The target is a phasin from an unclassified Marinobacterium, one of a family of proteins that coat bacterial polyester storage granules. The site lies along helices, where glutamines and charged side chains sit beside small nonpolar ones.

The target sequence is: MFQDMTKLFEQSVESFQELAKVQQEMLQRITNQQIEYTQQCIQATMNQANSLQGLKSPEEFIEAQKEYTQRLEAALKAAAEQNMKTVQNAQEEIQKIASQSMGGK

The binder is an antibody Fv, numbered sequentially along each chain, and it starts as: VH: QVQLQQSGAELMKPGASVKISCKATGYTFTDYYMEWVKQRPGHGLEWIGEINPLLDATNYNEKFKGKATFTADTSSNTAYMQLSSLTSEDSAVYYCARRDPPGGNTIDYWGQGTSVTVSS VL: DIKMTQSPSSMYASLGERVTITCKASQDIFREISWFQQKPGKSPKTLIYRAKNLADGVPSRFSGSGSGQDYSLTISSLEYEDMGIYYCLQNFLLPFTFGSGTKLEIK

This is the structural model for those sequences.
């Protein structure tokens, strides 16, 4: 009777520690993603500023700014998709851990 | 199917520059980063840096700043690495490799390698 | 920079033997580690990503494990085609850094 409860407690602690690791890894990955995307966007803005120095007409300027804006929007969408994938991967791992602890239903 | 096709072997004189190409097929070129890796006999693998073709953004290993320069041509789906001021220490096999965007962080496909030999 | 200490540098093993290669990172890398196999004259091939995930087309005898600073690659039953050099790579923080490699030979 007490042996069964002690074993259940030990299994619960192990499962909690595994879940905490998954959550920590997810948060660290999201943090790194945000830092990298921010640094890349800053670099892209500087590259755009340099490329504009070679343009001679309002039409060329407008087209360059439109293309830059489209690329920046695509990058921000990619960042959001990767954040979502990071969360989804963590959720799948959490469900896997929960299934192993529950032994079924 | 994903393929990274690199340009052919190069025999170079000291002080020259070389430009290695890496043509990507089988995926959307701007969705992934391109990594560059150096392999010398006895030195293993060494990360040179990367480029994000979507934003034309680069990251260099500090050891290779001033040595390597990355570019990407999104109209031809080709990444380039230029090595300047070649010395015998630059003799190596150079690989391009595809990396997932931030959040994936997985190198999944490698080019066949480009041998650069710098003769005296 | 994050240093990856890979061991052993070389090893001999018999067919069917269980083989384990280890990498220790100089700091926590939160399971952002990949494993690669390189056969003579070939480019590297990705085996494992994010510490434990098997890449497409890689035989199930390969597995990865570890957390924090300590990671390992295991081949459950060695086959002739597994000969080559194995590298770990931390892809947690730039600059990405490789382990020094492990040459695996069959007796």
């Amino acid at each position: 009777m007490f042996q069964d409860m002690t074993k259940l407690f030990e299994q619960s602690v192990e499962s909690f520690q595994e879940l905490a690791k998954v959550q920590q890894e997810m948060l660290q990955r999201i943090t790194n993603q945000q830092i990298e995307y921010t640094q890349q966007c800053i670099q892209a803005t500087m590259n755009q500023a340099n490329s504009l120095q070679g343009l001679k007409s309002p039409e060329e300027f407008i087209e360059a700014q439109k293309e830059y804006t489209q690329r920046l929007e695509a990058a921000l969408k990619a960042a959001a998709e990767q954040n979502m994938k990071t969360v989804q991967n963590a959720q799948e791992e959490i469900q896997k851990i929960a299934s192993q602890s529950m032994g079924g239903k | 199917q994903v393929q990274l096709q690199q340009s052919g072997a190069e025999l170079m004189k000291p002080g020259a520059s070389v430009k290695i190409s890496c043509k990507a097929t089988g995926y959307t070129f701007t969705d992934y980063y391109m990594e560059w890796v150096k392999q010398r006999p006895g030195h293993g693998l060494e990360w040179i840096g990367e480029i994000n073709p979507l934003l034309d953004a680069t990251n260099y290993n500090e050891k290779f700043k001033g040595k390597a320069t990355f570019t990407a041509d999104t109209s031809s789906n080709t990444a380039y690495m230029q090595l300047s001021s070649l010395t015998s220490e630059d003799s190596a096999v150079y690989y391009c490799a595809r990396r997932d965007p931030p959040g994936g962080n997985t190198i999944d496909y490698w080019g066949q390698g480009t041998s650069v030999t710098v003769s005296s | 920079d994050i240093k990856m200490t890979q061991s052993p540098s070389s090893m001999y093993a018999s067919l069917g033997e269980r083989v384990t290669i280890t990498c220790k990172a100089s700091q926590d890398i939160f399971r952002e580690i990949s494993w690669f196999q390189q056969k003579p004259g070939k480019s590297p091939k990705t085996l494992i990503y994010r510490a434990k995930n098997l890449a497409d087309g890689v035989p199930s005898r390969f597995s990865g494990s570890g957390s924090g600073q300590d990671y390992s690659l295991t081949i459950s039953s060695l086959e002739y085609e597994d000969m080559g050099i194995y590298y770990c790579l931390q892809n947690f923080l730039l600059p990405f850094t490789f382990g020094s490699g492990t040459k695996l030979e069959i007796k």

Nothing here is measured: the structures are predicted, and every effect reflects a model's scoring of the interface.

Heavy-chain Ala57 rests against target Gln40 and Gln43, so what happens when A57Y enlarges it? The variant is expected to be a much weaker binder than the start. The model cannot place it reliably; perhaps there is too little room for a ring.

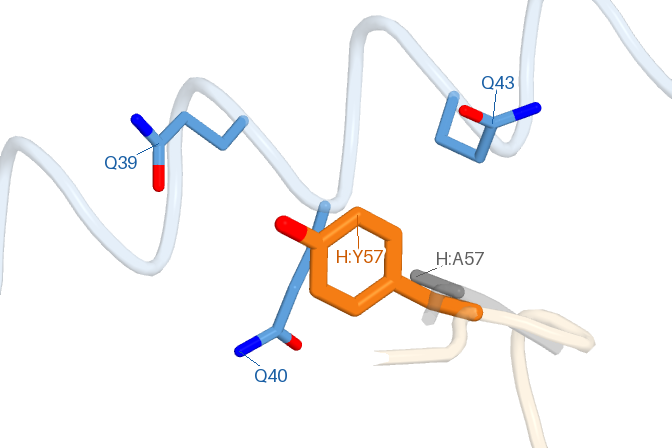
Heavy-chain A57Y near target Gln39, Gln40 and Gln43, with the old side chain gray, the new one orange and target residues blue. Only one of the repeated predictions is pictured each time, with dashes for its possible hydrogen bonds; the text counts only contacts that most of the models share.

What about heavy-chain L55I with light-chain F30D? The leucine touches target Gln40, Ala44, Leu72 and Ala75, and the phenylalanine lies against target Gln24 and Gln28. The pair comes out far behind in the prediction, with no dependable pose. Altered branching or loss of the ring could each spoil packing.

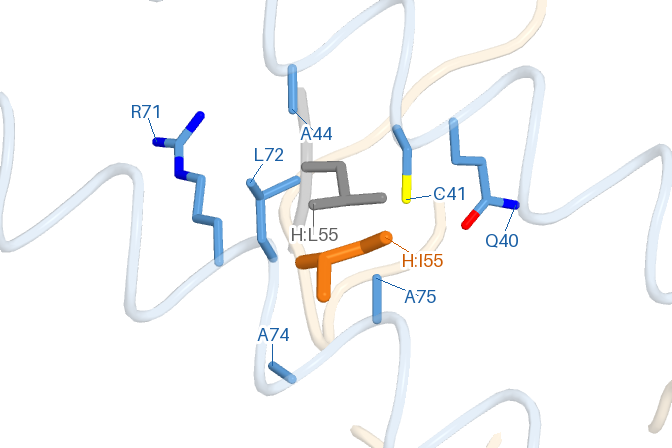
Heavy-chain L55I among target Gln40, Ala44, Leu72 and Ala75.

How does heavy-chain A57Q fare alongside light-chain L93N? The alanine meets target Gln40 and Gln43, while the leucine only grazes target Asn32. Together they are predicted to weaken binding sharply, and the placement is uncertain. Crowding at position 57 would fit both variants there, although the light-chain substitution may contribute.

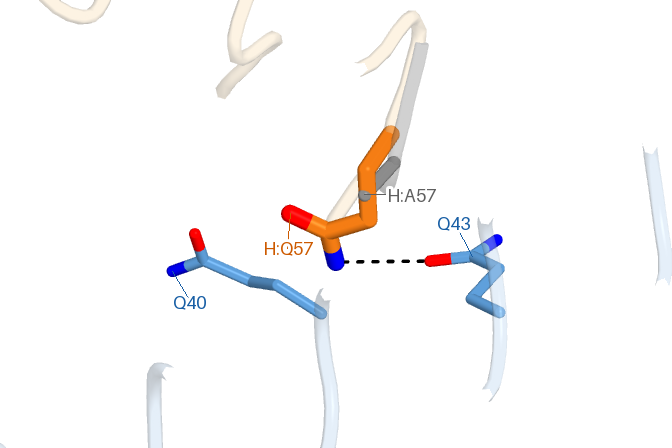
Heavy-chain A57Q beside target Gln40 and Gln43.

Light-chain Leu94 hardly reaches target Glu36, so what does L94K do? It is predicted to strengthen binding greatly, and this variant becomes the running best. The lysine forms a salt bridge with Glu36, while heavy-chain Tyr33 and Asn52 gain packing against target Glu36 and Gln40, respectively. A positive charge probably suits this spot because Glu36 also lies near another acid, heavy-chain Glu50.

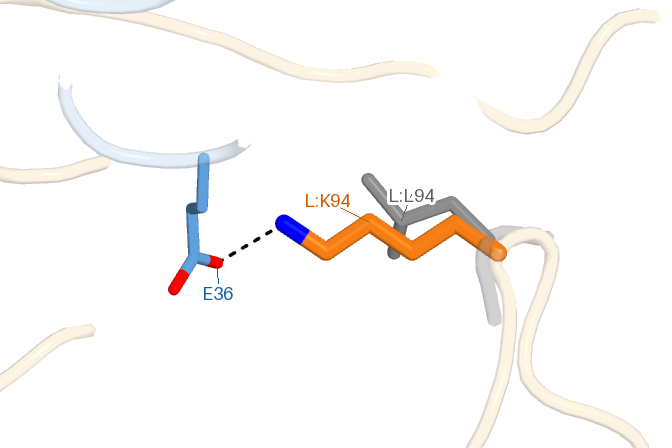
Light-chain L94K beside target Glu36.

Heavy-chain Arg99 also makes a salt bridge with target Glu36. What follows from R99K, which keeps the charge? The variant is inferior to the running best by the score. The lysine finds no lasting contact, and light-chain Phe92 loses its backbone hydrogen bond to target Asn32. Arginine's longer reach and broad charged tip seem to matter.

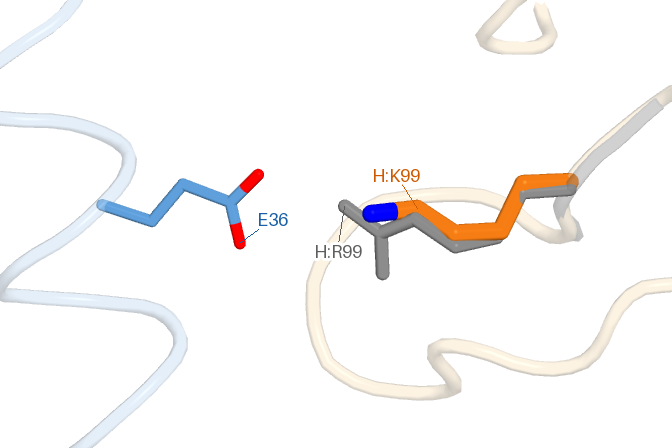
Heavy-chain R99K with target Glu36.

Heavy-chain Leu55 now nestles among target Gln40, Ala44, Arg71 and Ala75. How does L55T compare? It is expected to be a far weaker binder, and no trustworthy pose emerges. A shorter, more polar side chain probably fills this patch poorly.

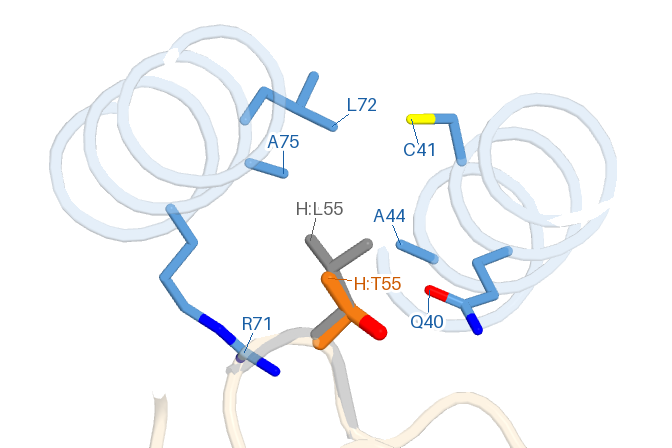
Heavy-chain L55T laid onto the earlier design's pose, near target Gln40, Ala44, Arg71 and Ala75.

Next door, heavy-chain Leu54 covers target Ala74 and Ala75. What if L54K puts a charge there? The variant comes out far behind in the prediction, without a reliable placement. Two alanines offer a charge no partner, which may explain the loss.

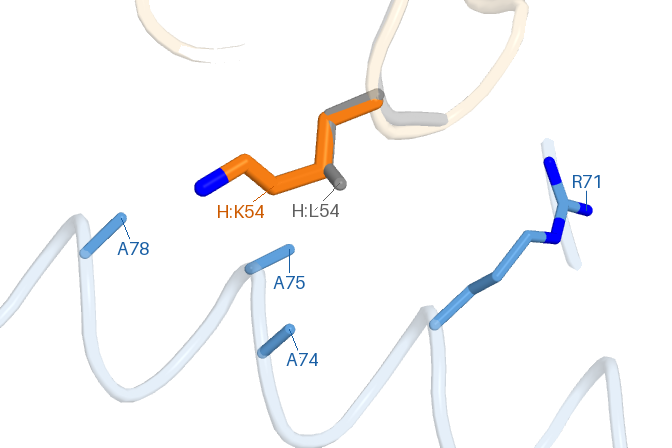
Heavy-chain L54K near target Arg71, Ala74, Ala75 and Ala78.

What should we expect from heavy-chain P102L with light-chain F96W? In the running best, the proline touches target Gln82 and Lys85, and the phenylalanine has no consistent target contact. The pair is superior by the score, and both substitutions join L94K in the running best. The leucine lies against target Glu81 and Gln82, while the tryptophan still lacks a steady partner. Target Gln82 gains hydrogen bonds from heavy-chain Asn105 and the backbone of heavy-chain Pro101, and light-chain Phe30 adds a backbone hydrogen bond to target Arg29. Removing proline may let the loop settle, or tryptophan may support it indirectly; neither can be credited alone.

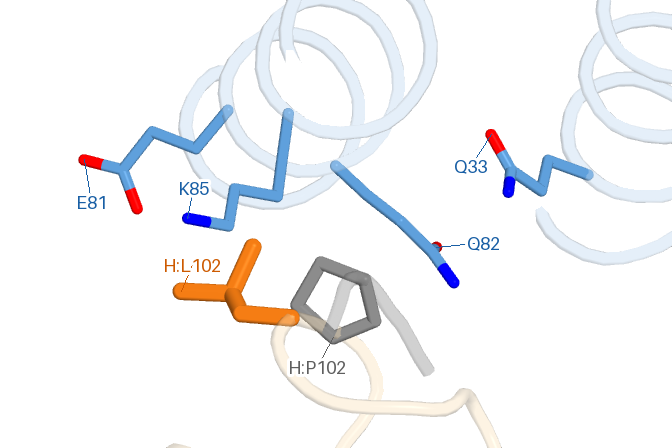
Heavy-chain P102L with target Gln33, Glu81, Gln82 and Lys85.

Where does heavy-chain L55Y with light-chain R31L take us? The leucine occupies the patch around target Ala44 and Ala75, and the arginine forms salt bridges with target Glu25 and Glu93. The combination is predicted to weaken binding greatly. The pose shifts, leaving the tyrosine without a stable contact and the new leucine just brushing target Gln70. Heavy-chain Tyr33 and Asn52 lose their hydrogen bonds to target Gln40. Added bulk, lost charge pairing or both could be responsible.

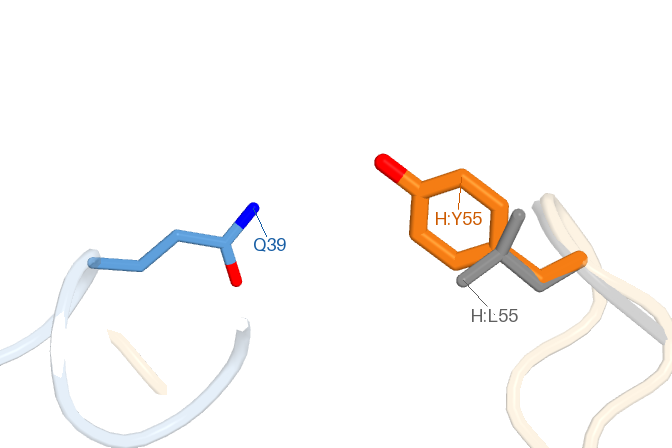
Heavy-chain L55Y near target Gln39, with the old binder laid onto the new pose.

And if heavy-chain L55Y is paired with heavy-chain T58V? The leucine sits in that same patch, while the threonine hydrogen-bonds to target Gln43 through both backbone and side chain. This variant is far inferior by the score. The antibody docks differently, with the tyrosine on target Ile35 and the valine holding no steady contact. The ring may be too large for the original patch, though removing the threonine hydroxyl could also matter.

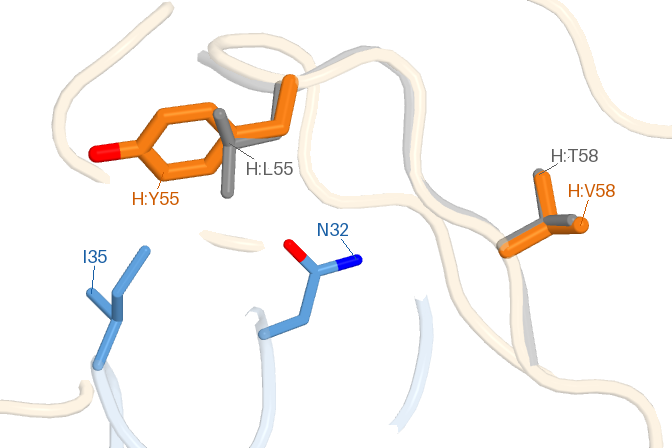
Heavy-chain L55Y and T58V with target Asn32 and Ile35, the old binder laid onto the new pose.

What comes of heavy-chain N52M with light-chain F92L? The asparagine touches and hydrogen-bonds to target Gln40; the phenylalanine contacts target Gln28 and makes a backbone hydrogen bond to target Asn32. The prediction is about level, so the running best stands. Methionine lies against target Tyr37 and Gln40, and leucine keeps the backbone bond. Heavy-chain Leu55 also reaches target Cys41, and heavy-chain Asp56 gains a backbone hydrogen bond to target Asn47. The new contacts plausibly offset those lost.

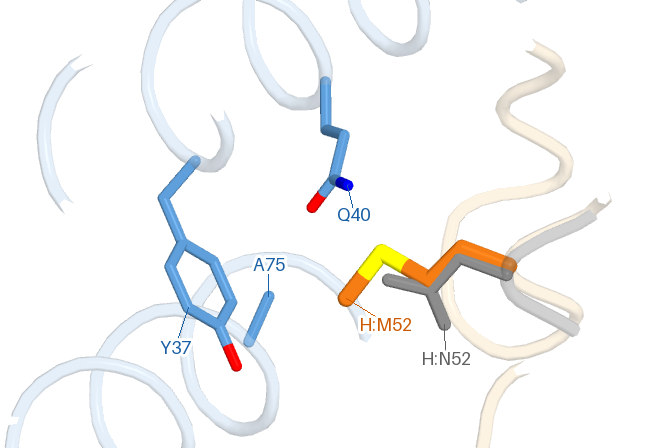
Heavy-chain N52M with target Tyr37, Gln40 and Ala75.

What happens when heavy-chain R99N puts a neutral amide in place of the arginine paired with target Glu36? The variant is expected to be a much weaker binder. Asparagine holds no steady contact and the pose moves. Heavy-chain Tyr33 loses its packing against target Gln40, and heavy-chain Pro101 and Asn105 lose contacts with target Gln82. Taken with the lysine result, this suggests that both charge and reach count.

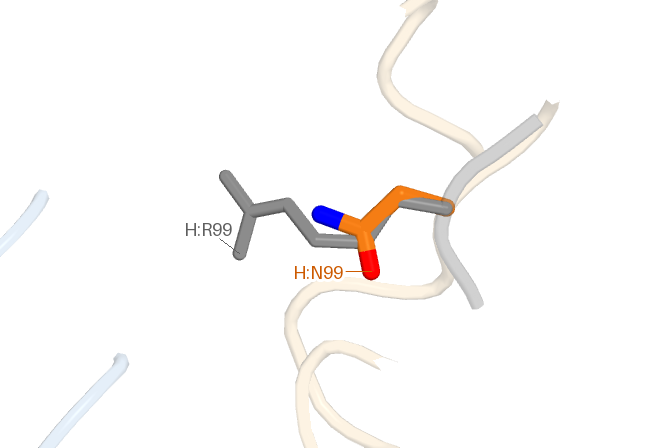
Heavy-chain R99N, with the old binder laid onto the new pose and no target residue close enough to draw.

How does heavy-chain L54F do together with heavy-chain R99K? The leucine covers target Ala74 and Ala75, and the arginine pairs with target Glu36. The variant comes out behind in the prediction. Phenylalanine keeps both alanine contacts and adds target Arg71, but lysine again misses the salt bridge, and other contacts come and go. Since R99K alone fell behind earlier, it is the likelier cause, and the ring's own effect remains unknown.

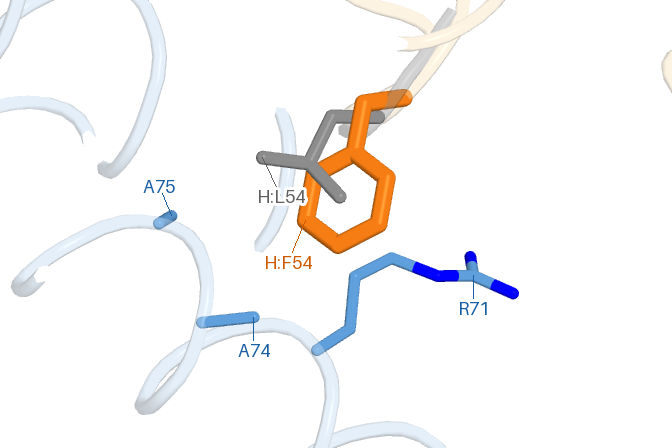
Heavy-chain L54F with target Arg71, Ala74 and Ala75.

Heavy-chain Asp56 only skims target Gln43, Asn47 and Arg71. What does removing its side chain with D56G do? Predicted binding is essentially unchanged, and the substitution is not kept. Glycine just brushes Gln43, and elsewhere light-chain Lys52 comes near the like charge of target Lys96. The aspartate side chain apparently contributes little.

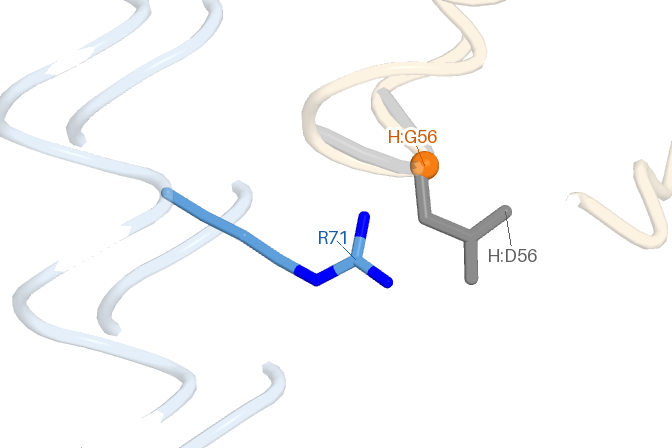
Heavy-chain D56G near target Arg71.

Light-chain Arg50 makes glancing contact with target Arg29 and Asn89. What is the effect of R50W? The variant roughly ties by the score, leaving the running best in place. Tryptophan packs against both residues, while light-chain Lys52 again approaches target Lys96. The contacts do not clearly explain why the added packing brings no gain.

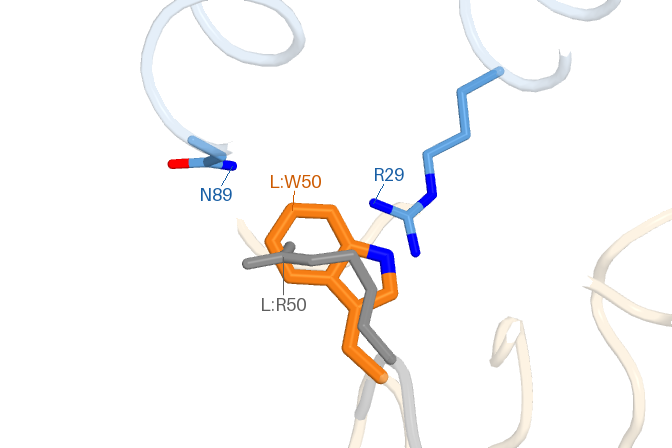
Light-chain R50W with target Arg29 and Asn89.

The best design overall carries heavy-chain P102L and light-chain L94K and F96W. It is expected to be a much stronger binder than the start, and its interface is modelled with confidence.

Its sequence is: VH: QVQLQQSGAELMKPGASVKISCKATGYTFTDYYMEWVKQRPGHGLEWIGEINPLLDATNYNEKFKGKATFTADTSSNTAYMQLSSLTSEDSAVYYCARRDPLGGNTIDYWGQGTSVTVSS VL: DIKMTQSPSSMYASLGERVTITCKASQDIFREISWFQQKPGKSPKTLIYRAKNLADGVPSRFSGSGSGQDYSLTISSLEYEDMGIYYCLQNFLKPWTFGSGTKLEIK

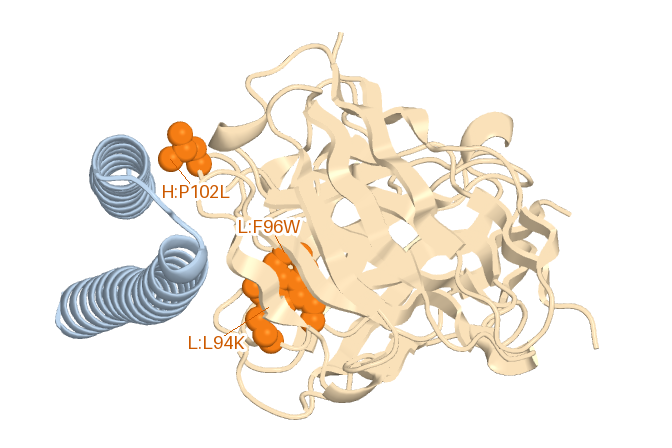
The whole final complex, with the target pale blue, the binder pale orange and side chains that differ from the start as orange spheres.

So what does this target want from a binder? The predictions favor positive charge around target Glu36, with lysine at light-chain 94 and arginine at heavy-chain 99. They favor leucines at heavy-chain 54 and 55 over target Ala44, Ala74 and Ala75, and a small residue at heavy-chain 57. Leucine at heavy-chain 102 and tryptophan at light-chain 96 are favored as a pair, with the heavy-chain loop hydrogen-bonding to target Gln82.

The modelled interface also rests on hydrogen bonds from heavy-chain Tyr33 and Thr58 to target Gln40 and Gln43, aromatic packing from light-chain Phe30, and salt bridges from light-chain Arg31, Glu32 and Lys52, though none of these is tested alone. Heavy-chain 56 and light-chain 50 tolerate the substitutions tried, as do heavy-chain 52 and light-chain 92 together. The predictions argue against shortening heavy-chain Arg99, putting lysine at heavy-chain 54, reshaping heavy-chain Leu55 or enlarging heavy-chain Ala57.